Researcher: The target is a homing endonuclease LAGLIDADG domain-containing protein from unclassified Caudoviricetes.

Target sequence: MERVIKTVSFFLKCQGAKDFSINQRNNILYVSCSDKKDAIRELYDFIRFDYNPYHKNVLIPTLKNDFLLSIEVKQ

Starting antibody Fv, with heavy (HC) and light (LC) chains each numbered sequentially: VH: QVQLQQSGAELMKPGASVKISCKSTGYDGKYSFSEWIKQRPGHGLEWIGEILQGRGMANYNEKFKGKATFTADTSSNTAYMQLSSLTFEDSAVYYCARDNGDTDNGPMAYWGQGTSVTVSS VL: DIVMTQSPSSLSASLGGRVTITCKASQDVRDNLGWYQHRPGKGPRLLIHYASRLHPGIPSRFSGGGSGRDYSFNISNLEPEDIATYYCLQEGGTPTFGGGTKLEIK

Backbone model:
Amino acid sequence: MERVIKTVSFFLKCQGAKDFSINQRNNILYVSCSDKKDAIRELYDFIRFDYNPYHKNVLIPTLKNDFLLSIEVKQ
Amino acid sequence: QVQLQQSGAELMKPGASVKISCKSTGYDGKYSFSEWIKQRPGHGLEWIGEILQGRGMANYNEKFKGKATFTADTSSNTAYMQLSSLTFEDSAVYYCARDNGDTDNGPMAYWGQGTSVTVSS
Amino acid sequence: DIVMTQSPSSLSASLGGRVTITCKASQDVRDNLGWYQHRPGKGPRLLIHYASRLHPGIPSRFSGGGSGRDYSFNISNLEPEDIATYYCLQEGGTPTFGGGTKLEIK
């Protein structure tokens, strides 16, 4: 989980986002960002298409709206 | 076993630029962080920044913005750091460090041997 | 930036003995703290990650603990190879190292 949080935070910072939050509930991360246009959509695409899961972990992103993404880490 | 090999020592003049390489062998996950760390003689360790291999995205410590630039070549598993406009304060040993990509074996788990940069007139 | 205050800056101990090193963070780092060994002439080596998790291949005589802002690191049954400088590193924010602890063995 810690690596996914680091990677998500890193990605958003590189997109120029300055005000975002990452909240963990069990095995799900809730990522919100409203200060950078398309940041959540681009993060969703990154997780879905580019950031392959760990050999023992599976990442399932769900785009909740333009400003909120959930990422489930399944084993 | 993941192993990191850095390029050799550099003797540089003030105002020049230098590029340090860090080649990894062994497990080389596409999405792993390469970290860069500075150690001045007789001093502790200072984090310069990191690059996410595979995407080429980098995050810099604010103190090193404009000083350090990271690149990576995923086909050769080599990360690079360029230091520009060298001054005497840039004289240090520079380390690269890397994690296992997508595994939870810990951040900065593997370190290179260090590259000594000496800036002298 | 999160300031890491590492204590002591140096210490001397006997073979077979035990030492404790501490790091205090200026803010809660939520266990995002590692302990590293830096032997002369070698690159640093990860010993402990996430405050208390022993890195694979590291002897169990190394241990870590603490939470929040206050973290500790222990070496028991000291061996000659333990002569090194030890650092904590937090990654709760922009990564910062403690000032280091130089360990000598008499």
């Amino acid at each position: 989980m810690e690596r996914v949080i680091k990677t998500v935070s890193f990605f958003l910072k590189c997109q120029g986002a300055k005000d975002f939050s990452i909240n963990q509930r069990n095995n799900i991360l809730y990522v919100s960002c409203s200060d950078k246009k398309d940041a959540i959509r681009e993060l969703y695409d990154f997780i879905r298409f580019d950031y392959n899961p760990y050999h023992k972990n599976v990442l399932i992103p769900t785009l909740k709206n333009d400003f909120l993404l959930s990422i489930e880490v399944k084993q | 076993q993941v192993q990191l090999q850095q390029s050799g020592a550099e003797l540089m003049k003030p105002g020049a630029s230098v590029k340090i390489s860090c080649k990894s062998t062994g497990y080389d996950g596409k999405y792993s962080f390469s970290e860069w760390i500075k150690q001045r003689p007789g001093h502790g360790l200072e984090w310069i920044g990191e690059i996410l291999q595979g995407r080429g995205m980098a995050n810099y410590n604010e103190k090193f913005k404009g000083k350090a630039t990271f690149t990576a070549d995923t086909s050769s598993n080599t990360a690079y750091m360029q230091l520009s406009s060298l001054t005497f304060e840039d004289s240090a040993v520079y380390y690269c460090a890397r994690d296992n990509g997508d595994t939870d074996n810990g951040p900065m788990a593997y370190w290179g041997q260090g590259t000594s940069v000496t800036v002298s007139s | 930036d999160i300031v890491m205050t590492q204590s002591p800056s140096s210490l001397s101990a006997s073979l077979g003995g035990r030492v404790t090193i501490t790091c205090k963070a200026s803010q809660d780092v939520r266990d995002n703290l590692g302990w590293y060994q830096h032997r002369p002439g070698k690159g640093p080596r990860l010993l402990i990650h996430y405050a208390s998790r022993l890195h694979p291949g590291i002897p169990s005589r190394f241990s870590g603990g603490g939470s929040g802002r206050d973290y500790s690191f222990n070496i028991s049954n000291l061996e000659p190879e333990d002569i090194a400088t030890y650092y904590c590193l937090q990654e709760g924010g922009t990564p910062t190292f403690g000032g280091g602890t130089k360990l000598e063995i008499k």

Modeller: All structures and outcomes here are computational predictions rather than laboratory measurements.

Researcher: What does HC Y31L+F33Q do in CDR-H1?

Modeller: It is disfavored by the calculation. Both aromatic rings go, but neither the starting design nor the mutant docks convincingly, so contacts cannot explain why.

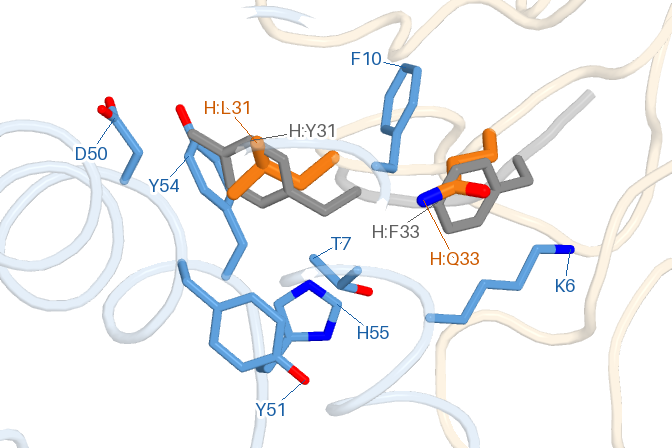
HC Y31L+F33Q near target K6, F10, D50 and Y54, with old side chains gray, new ones orange and target residues blue. The close-ups each come from a single predicted structure, whose polar contacts are dashed; the text goes by what most predictions agree on, which may be fewer bonds.

Researcher: And HC F33Y with L52Q in CDR-H2?

Modeller: That pair comes out behind in the prediction. Both positions become more polar, and the antibody's placement stays uncertain.

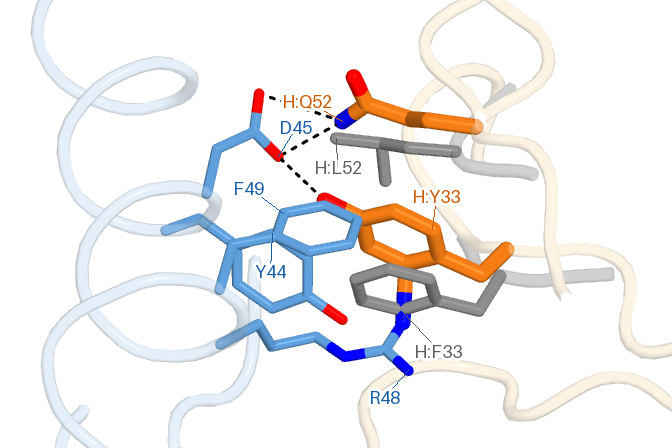
HC F33Y+L52Q near target Y44, D45, R48 and F49, with the old binder overlaid on the new pose.

Researcher: What about HC F33V+A58Y?

Modeller: It is predicted to impair binding. CDR-H1 loses a ring and CDR-H2 gains one, with no reliable interface emerging.

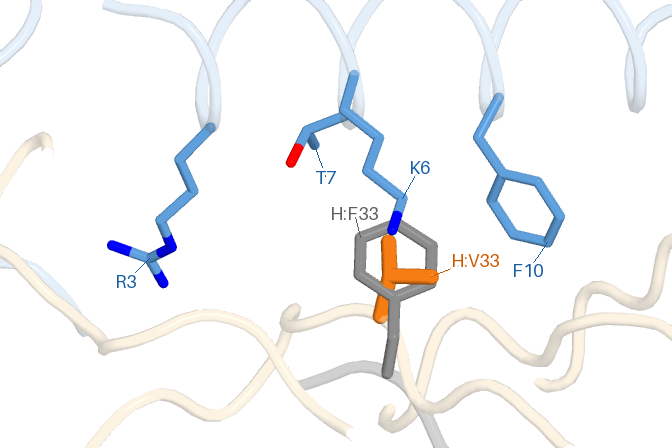
HC F33V beside target R3, K6, T7 and F10.

Researcher: How does HC F33A+T103P fare?

Modeller: The calculation disfavors it. Alanine removes bulk and proline restricts the CDR-H3 backbone, but the docking is too doubtful to blame either.

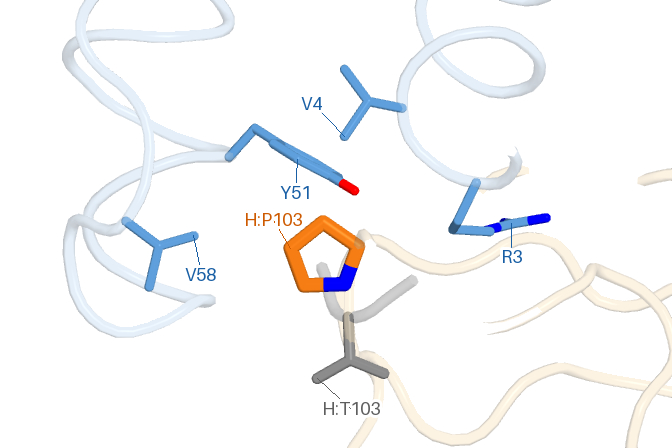
HC T103P near target R3, V4, Y51 and V58, with the old binder overlaid on the new pose.

Researcher: What happens with HC M57V alone?

Modeller: It is predicted to be damaging. A flexible CDR-H2 side chain becomes short and branched. Lost reach could matter, though there are no dependable contacts to show it.

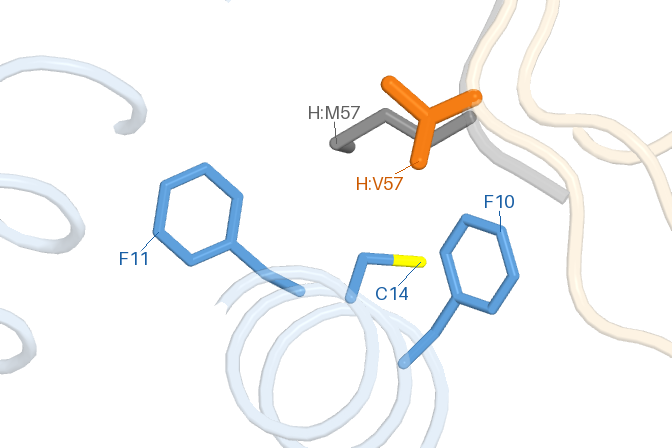
HC M57V beside target F10, F11 and C14.

Researcher: And the larger ring of HC F33W?

Modeller: This mutant falls behind in the prediction, again without a settled pose. Since the change stands alone, phenylalanine is preferred to tryptophan in this background.

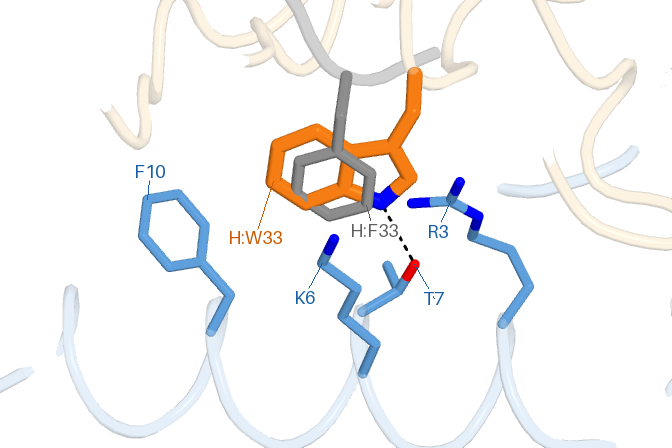
HC F33W beside target R3, K6, T7 and F10.

Researcher: What does LC Y50D do in CDR-L2?

Modeller: It is predicted to impair binding. An acid replaces a ring, but the unresolved docking offers no explanation. The starting design remains the parent sequence.

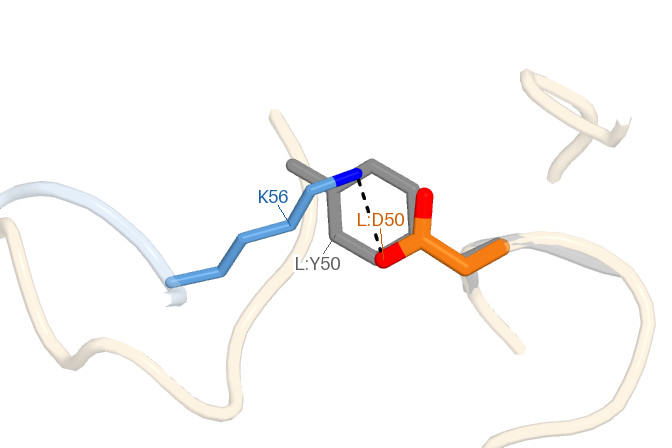
LC Y50D near target K56, with the old binder overlaid on the new pose.

Researcher: What about HC Y31R?

Modeller: It is favored by the calculation and becomes the parent sequence. A defined pose now appears. The arginine forms a salt bridge with target D50, hydrogen-bonds to that residue's backbone and rests against target Y54 and H55. Its own backbone bonds to target R3 and H55. A long, positive hydrogen-bond donor plausibly helps anchor CDR-H1 beside this acidic spot.

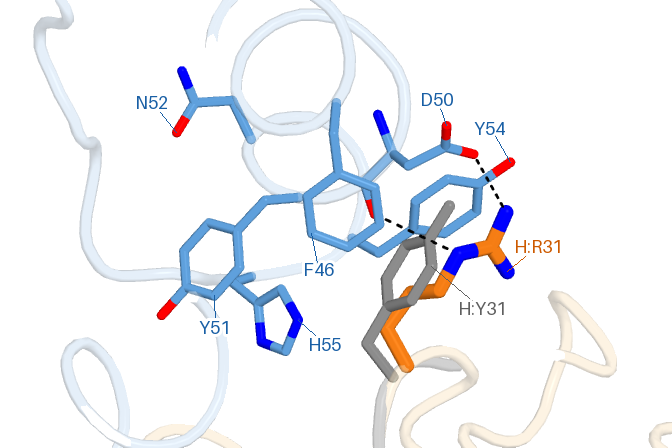
HC Y31R among target F46, D50, Y51, N52, Y54 and H55.

Researcher: How does HC E35D+N59Y compare with that?

Modeller: It comes out far ahead in the prediction, and both changes carry forward. In CDR-H2, asparagine touched target F10, while tyrosine lies against both F10 and K13. In CDR-H1, the shorter aspartate gives up the salt bridge to target K6 and only grazes it. HC F33 also gains contact with target R3, while HC R31 loses its backbone bond to target H55. A ring spanning a phenylalanine and a lysine's hydrocarbon stem is a plausible benefit, but neither change is isolated.

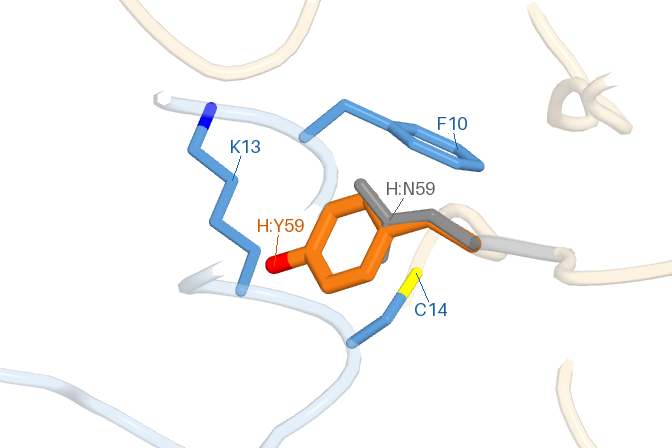
HC N59Y beside target F10, K13 and C14.

Researcher: And LC H49Y, in the framework?

Modeller: It is predicted to be tolerated, with no real gain, so the parent sequence stays. Histidine hydrogen-bonded to target E2, whereas tyrosine makes no persistent contact. HC D104 picks up contact with target R3. The histidine's bond appears dispensable.

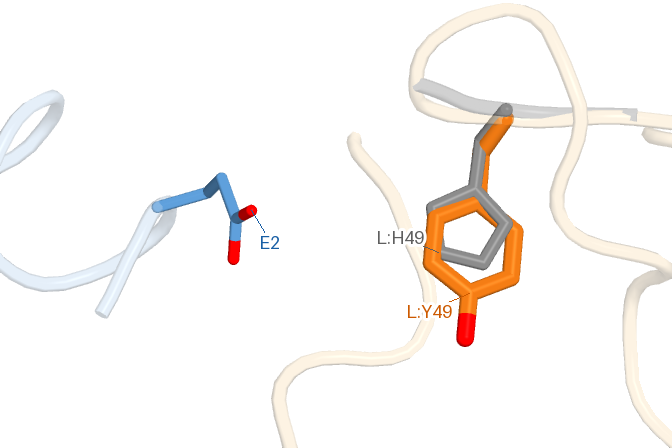
LC H49Y near target E2.

Researcher: What about HC T103P + LC Y50R?

Modeller: The calculation disfavors the pair. Threonine only brushed target R3, while proline makes backbone hydrogen bonds with target M1, E2 and R3. The arginine touches target E2, as tyrosine did, without forming a salt bridge. Meanwhile, contacts around target H55 shift, and HC R31 and G101 lose their backbone bonds to target R3. Those losses may outweigh the new bonds.

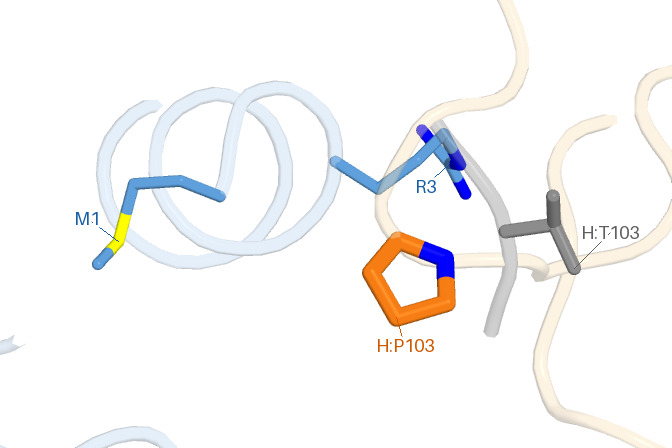
HC T103P beside target M1 and R3, with the old binder overlaid on the new pose.

Researcher: What does HC R55K+Y59N do in CDR-H2?

Modeller: It is predicted to impair binding greatly. Lysine keeps arginine's salt bridge to target D50 but loses its contact with target F46. Asparagine still touches target F10 but no longer reaches K13. HC F33 also leaves target T7, and HC D102 leaves target K56. This fits a useful role for HC Y59, although the lysine may share responsibility.

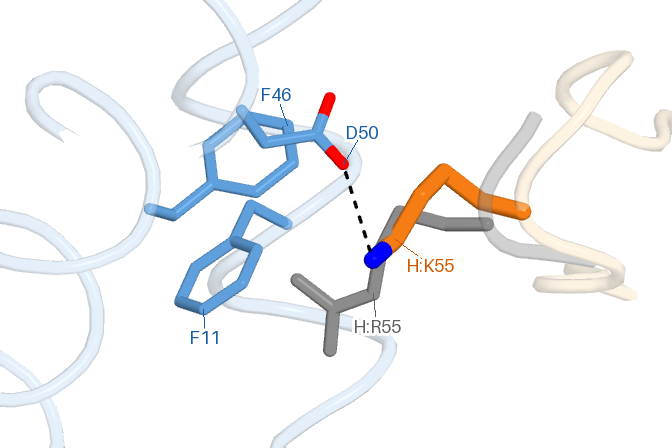
HC R55K near target F11, F46 and D50.

Researcher: And HC M57R?

Modeller: It comes out far behind in the prediction. Methionine nestled against target F10, F11 and C14, and with arginine the complex has no trustworthy placement. This greasy helical patch probably accommodates a charge poorly. Given the earlier valine result, it seems to want length as well as hydrophobicity.

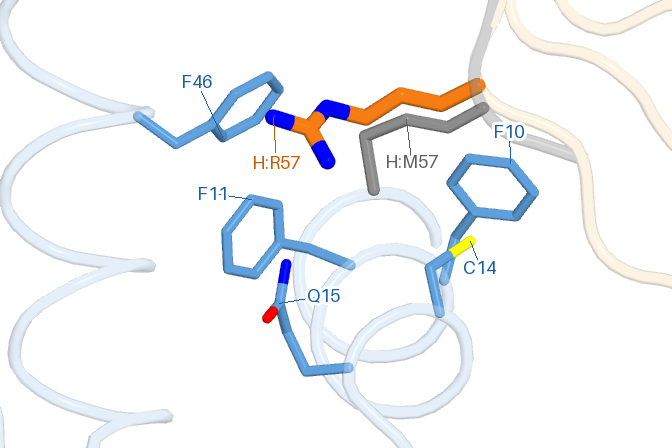
HC M57R near target F10, F11, C14, Q15 and F46.

Researcher: How about HC L52V+G101D?

Modeller: It is strongly disfavored by the calculation. Leucine contacted target F10, and the CDR-H3 glycine bonded to target R3 through its backbone. The mutant no longer docks reliably. Valine may be too short, or aspartate may crowd a spot suited to glycine, but the pair cannot distinguish these possibilities.

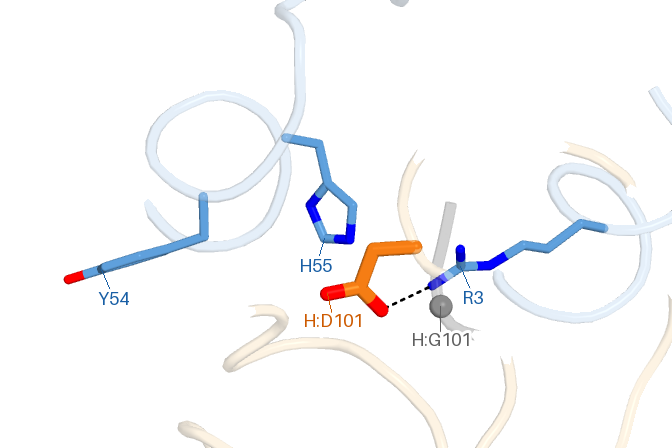
HC G101D near target R3, Y54 and H55.

Researcher: What happens with HC S32E+D104P?

Modeller: It is predicted to be very damaging. Serine scarcely met target R3, and glutamate forms a salt bridge with it. However, HC D104, despite sitting near the like-charged target E2, hydrogen-bonded to the backbone of target M1 and R3. Proline keeps only the contact with E2. HC R31 and F33 also lose their interactions with target R3, and HC D102 leaves target H55. The new charge pair apparently cannot make up for a loosened hold on the target's N-terminus.

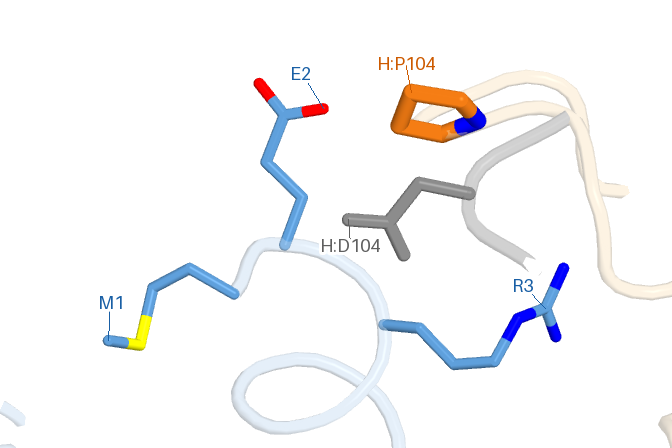
HC D104P beside target M1, E2 and R3.

Researcher: And HC R31E+R55Q?

Modeller: It comes out about level in the prediction, so the parent sequence is retained. Position 31 trades its contacts with target R3, D50, Y54 and H55 for contact with target N52 and a hydrogen bond to its backbone. Glutamine at 55 loses the salt bridge to target D50, but bonds to its backbone and still touches target F46. HC M57 exchanges target C14 for F46. Neither positive charge seems essential, perhaps because other hydrogen bonds compensate.

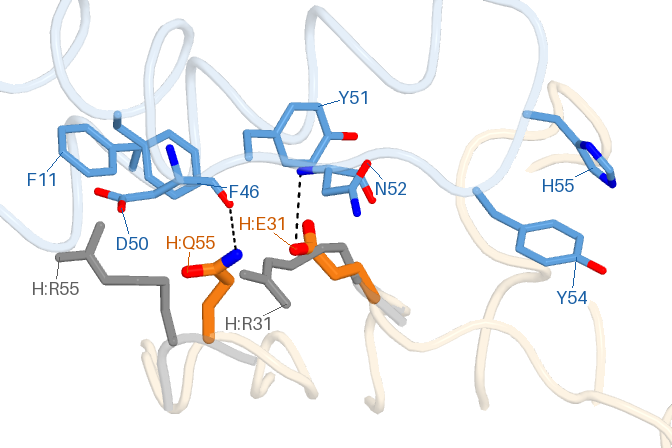
HC R31E+R55Q near target F46, D50, Y51, N52 and Y54.

Researcher: What about HC R31W+D35E?

Modeller: It is predicted to be advantageous and becomes the parent sequence. Tryptophan keeps the backbone bond to target R3. It gives up arginine's bond to the target D50 backbone and its contacts with Y54 and H55, settling against F46, D50, Y51 and N52. Glutamate reaches target K6 again, restoring the salt bridge. HC D104 gains contact with target M1 and a hydrogen bond to Y54, while HC F33, R55 and D102 lose some interactions. Broad ring packing and the longer acid could both contribute.

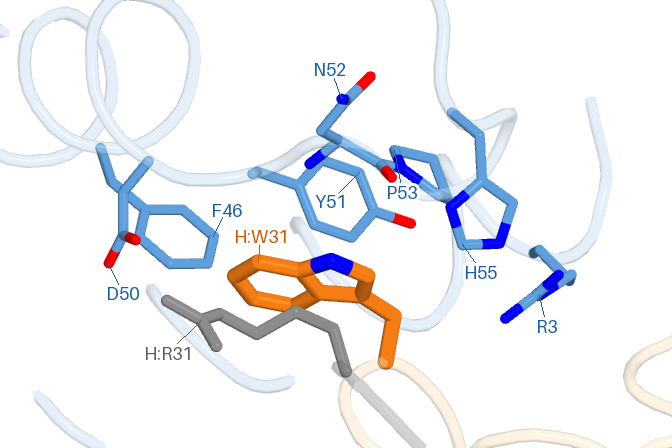
HC R31W among target R3, F46, D50, Y51 and N52.

Researcher: Which design is best overall?

Modeller: That last mutant, which amounts to HC Y31W+N59Y, since position 35 is glutamate again. It is far ahead of the start in the prediction, with a moderately confident interface.

Final sequence: VH: QVQLQQSGAELMKPGASVKISCKSTGYDGKWSFSEWIKQRPGHGLEWIGEILQGRGMAYYNEKFKGKATFTADTSSNTAYMQLSSLTFEDSAVYYCARDNGDTDNGPMAYWGQGTSVTVSS VL: DIVMTQSPSSLSASLGGRVTITCKASQDVRDNLGWYQHRPGKGPRLLIHYASRLHPGIPSRFSGGGSGRDYSFNISNLEPEDIATYYCLQEGGTPTFGGGTKLEIK

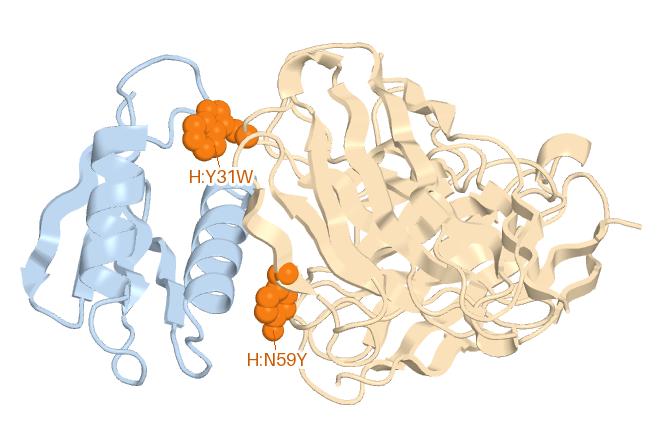
The final complex, with the target pale blue, the binder pale orange and side chains differing from the start as orange spheres.

Researcher: What does this target want from a binder?

Modeller: The predictions favor hydrophobic cover over the helix bearing target F10, supplied by HC F33, L52, M57 and Y59. Methionine extends to target F11 and C14, and tyrosine to K13. HC 31 faces the region around target D50, where tryptophan features in the best design. Polar residues can also serve there, and the starting tyrosine suggests a ring alone is insufficient.

Around this core, they favor acids at HC 35 and 50 for target K6, arginine at HC 55 for target D50, and LC R53 for target E2, though the bridges from HC 35 and 55 are not indispensable. The target's N-terminus is held by backbone bonds from HC W31 and G101 and by the aspartate at HC 104.

The predictions argue against a charged or short side chain at HC 57 and, with less certainty, against replacing HC F33, L52, Y59, G101 or D104, or putting proline in CDR-H3. Above all, avoid gaining a bond or salt bridge at the expense of the existing hold on target R3.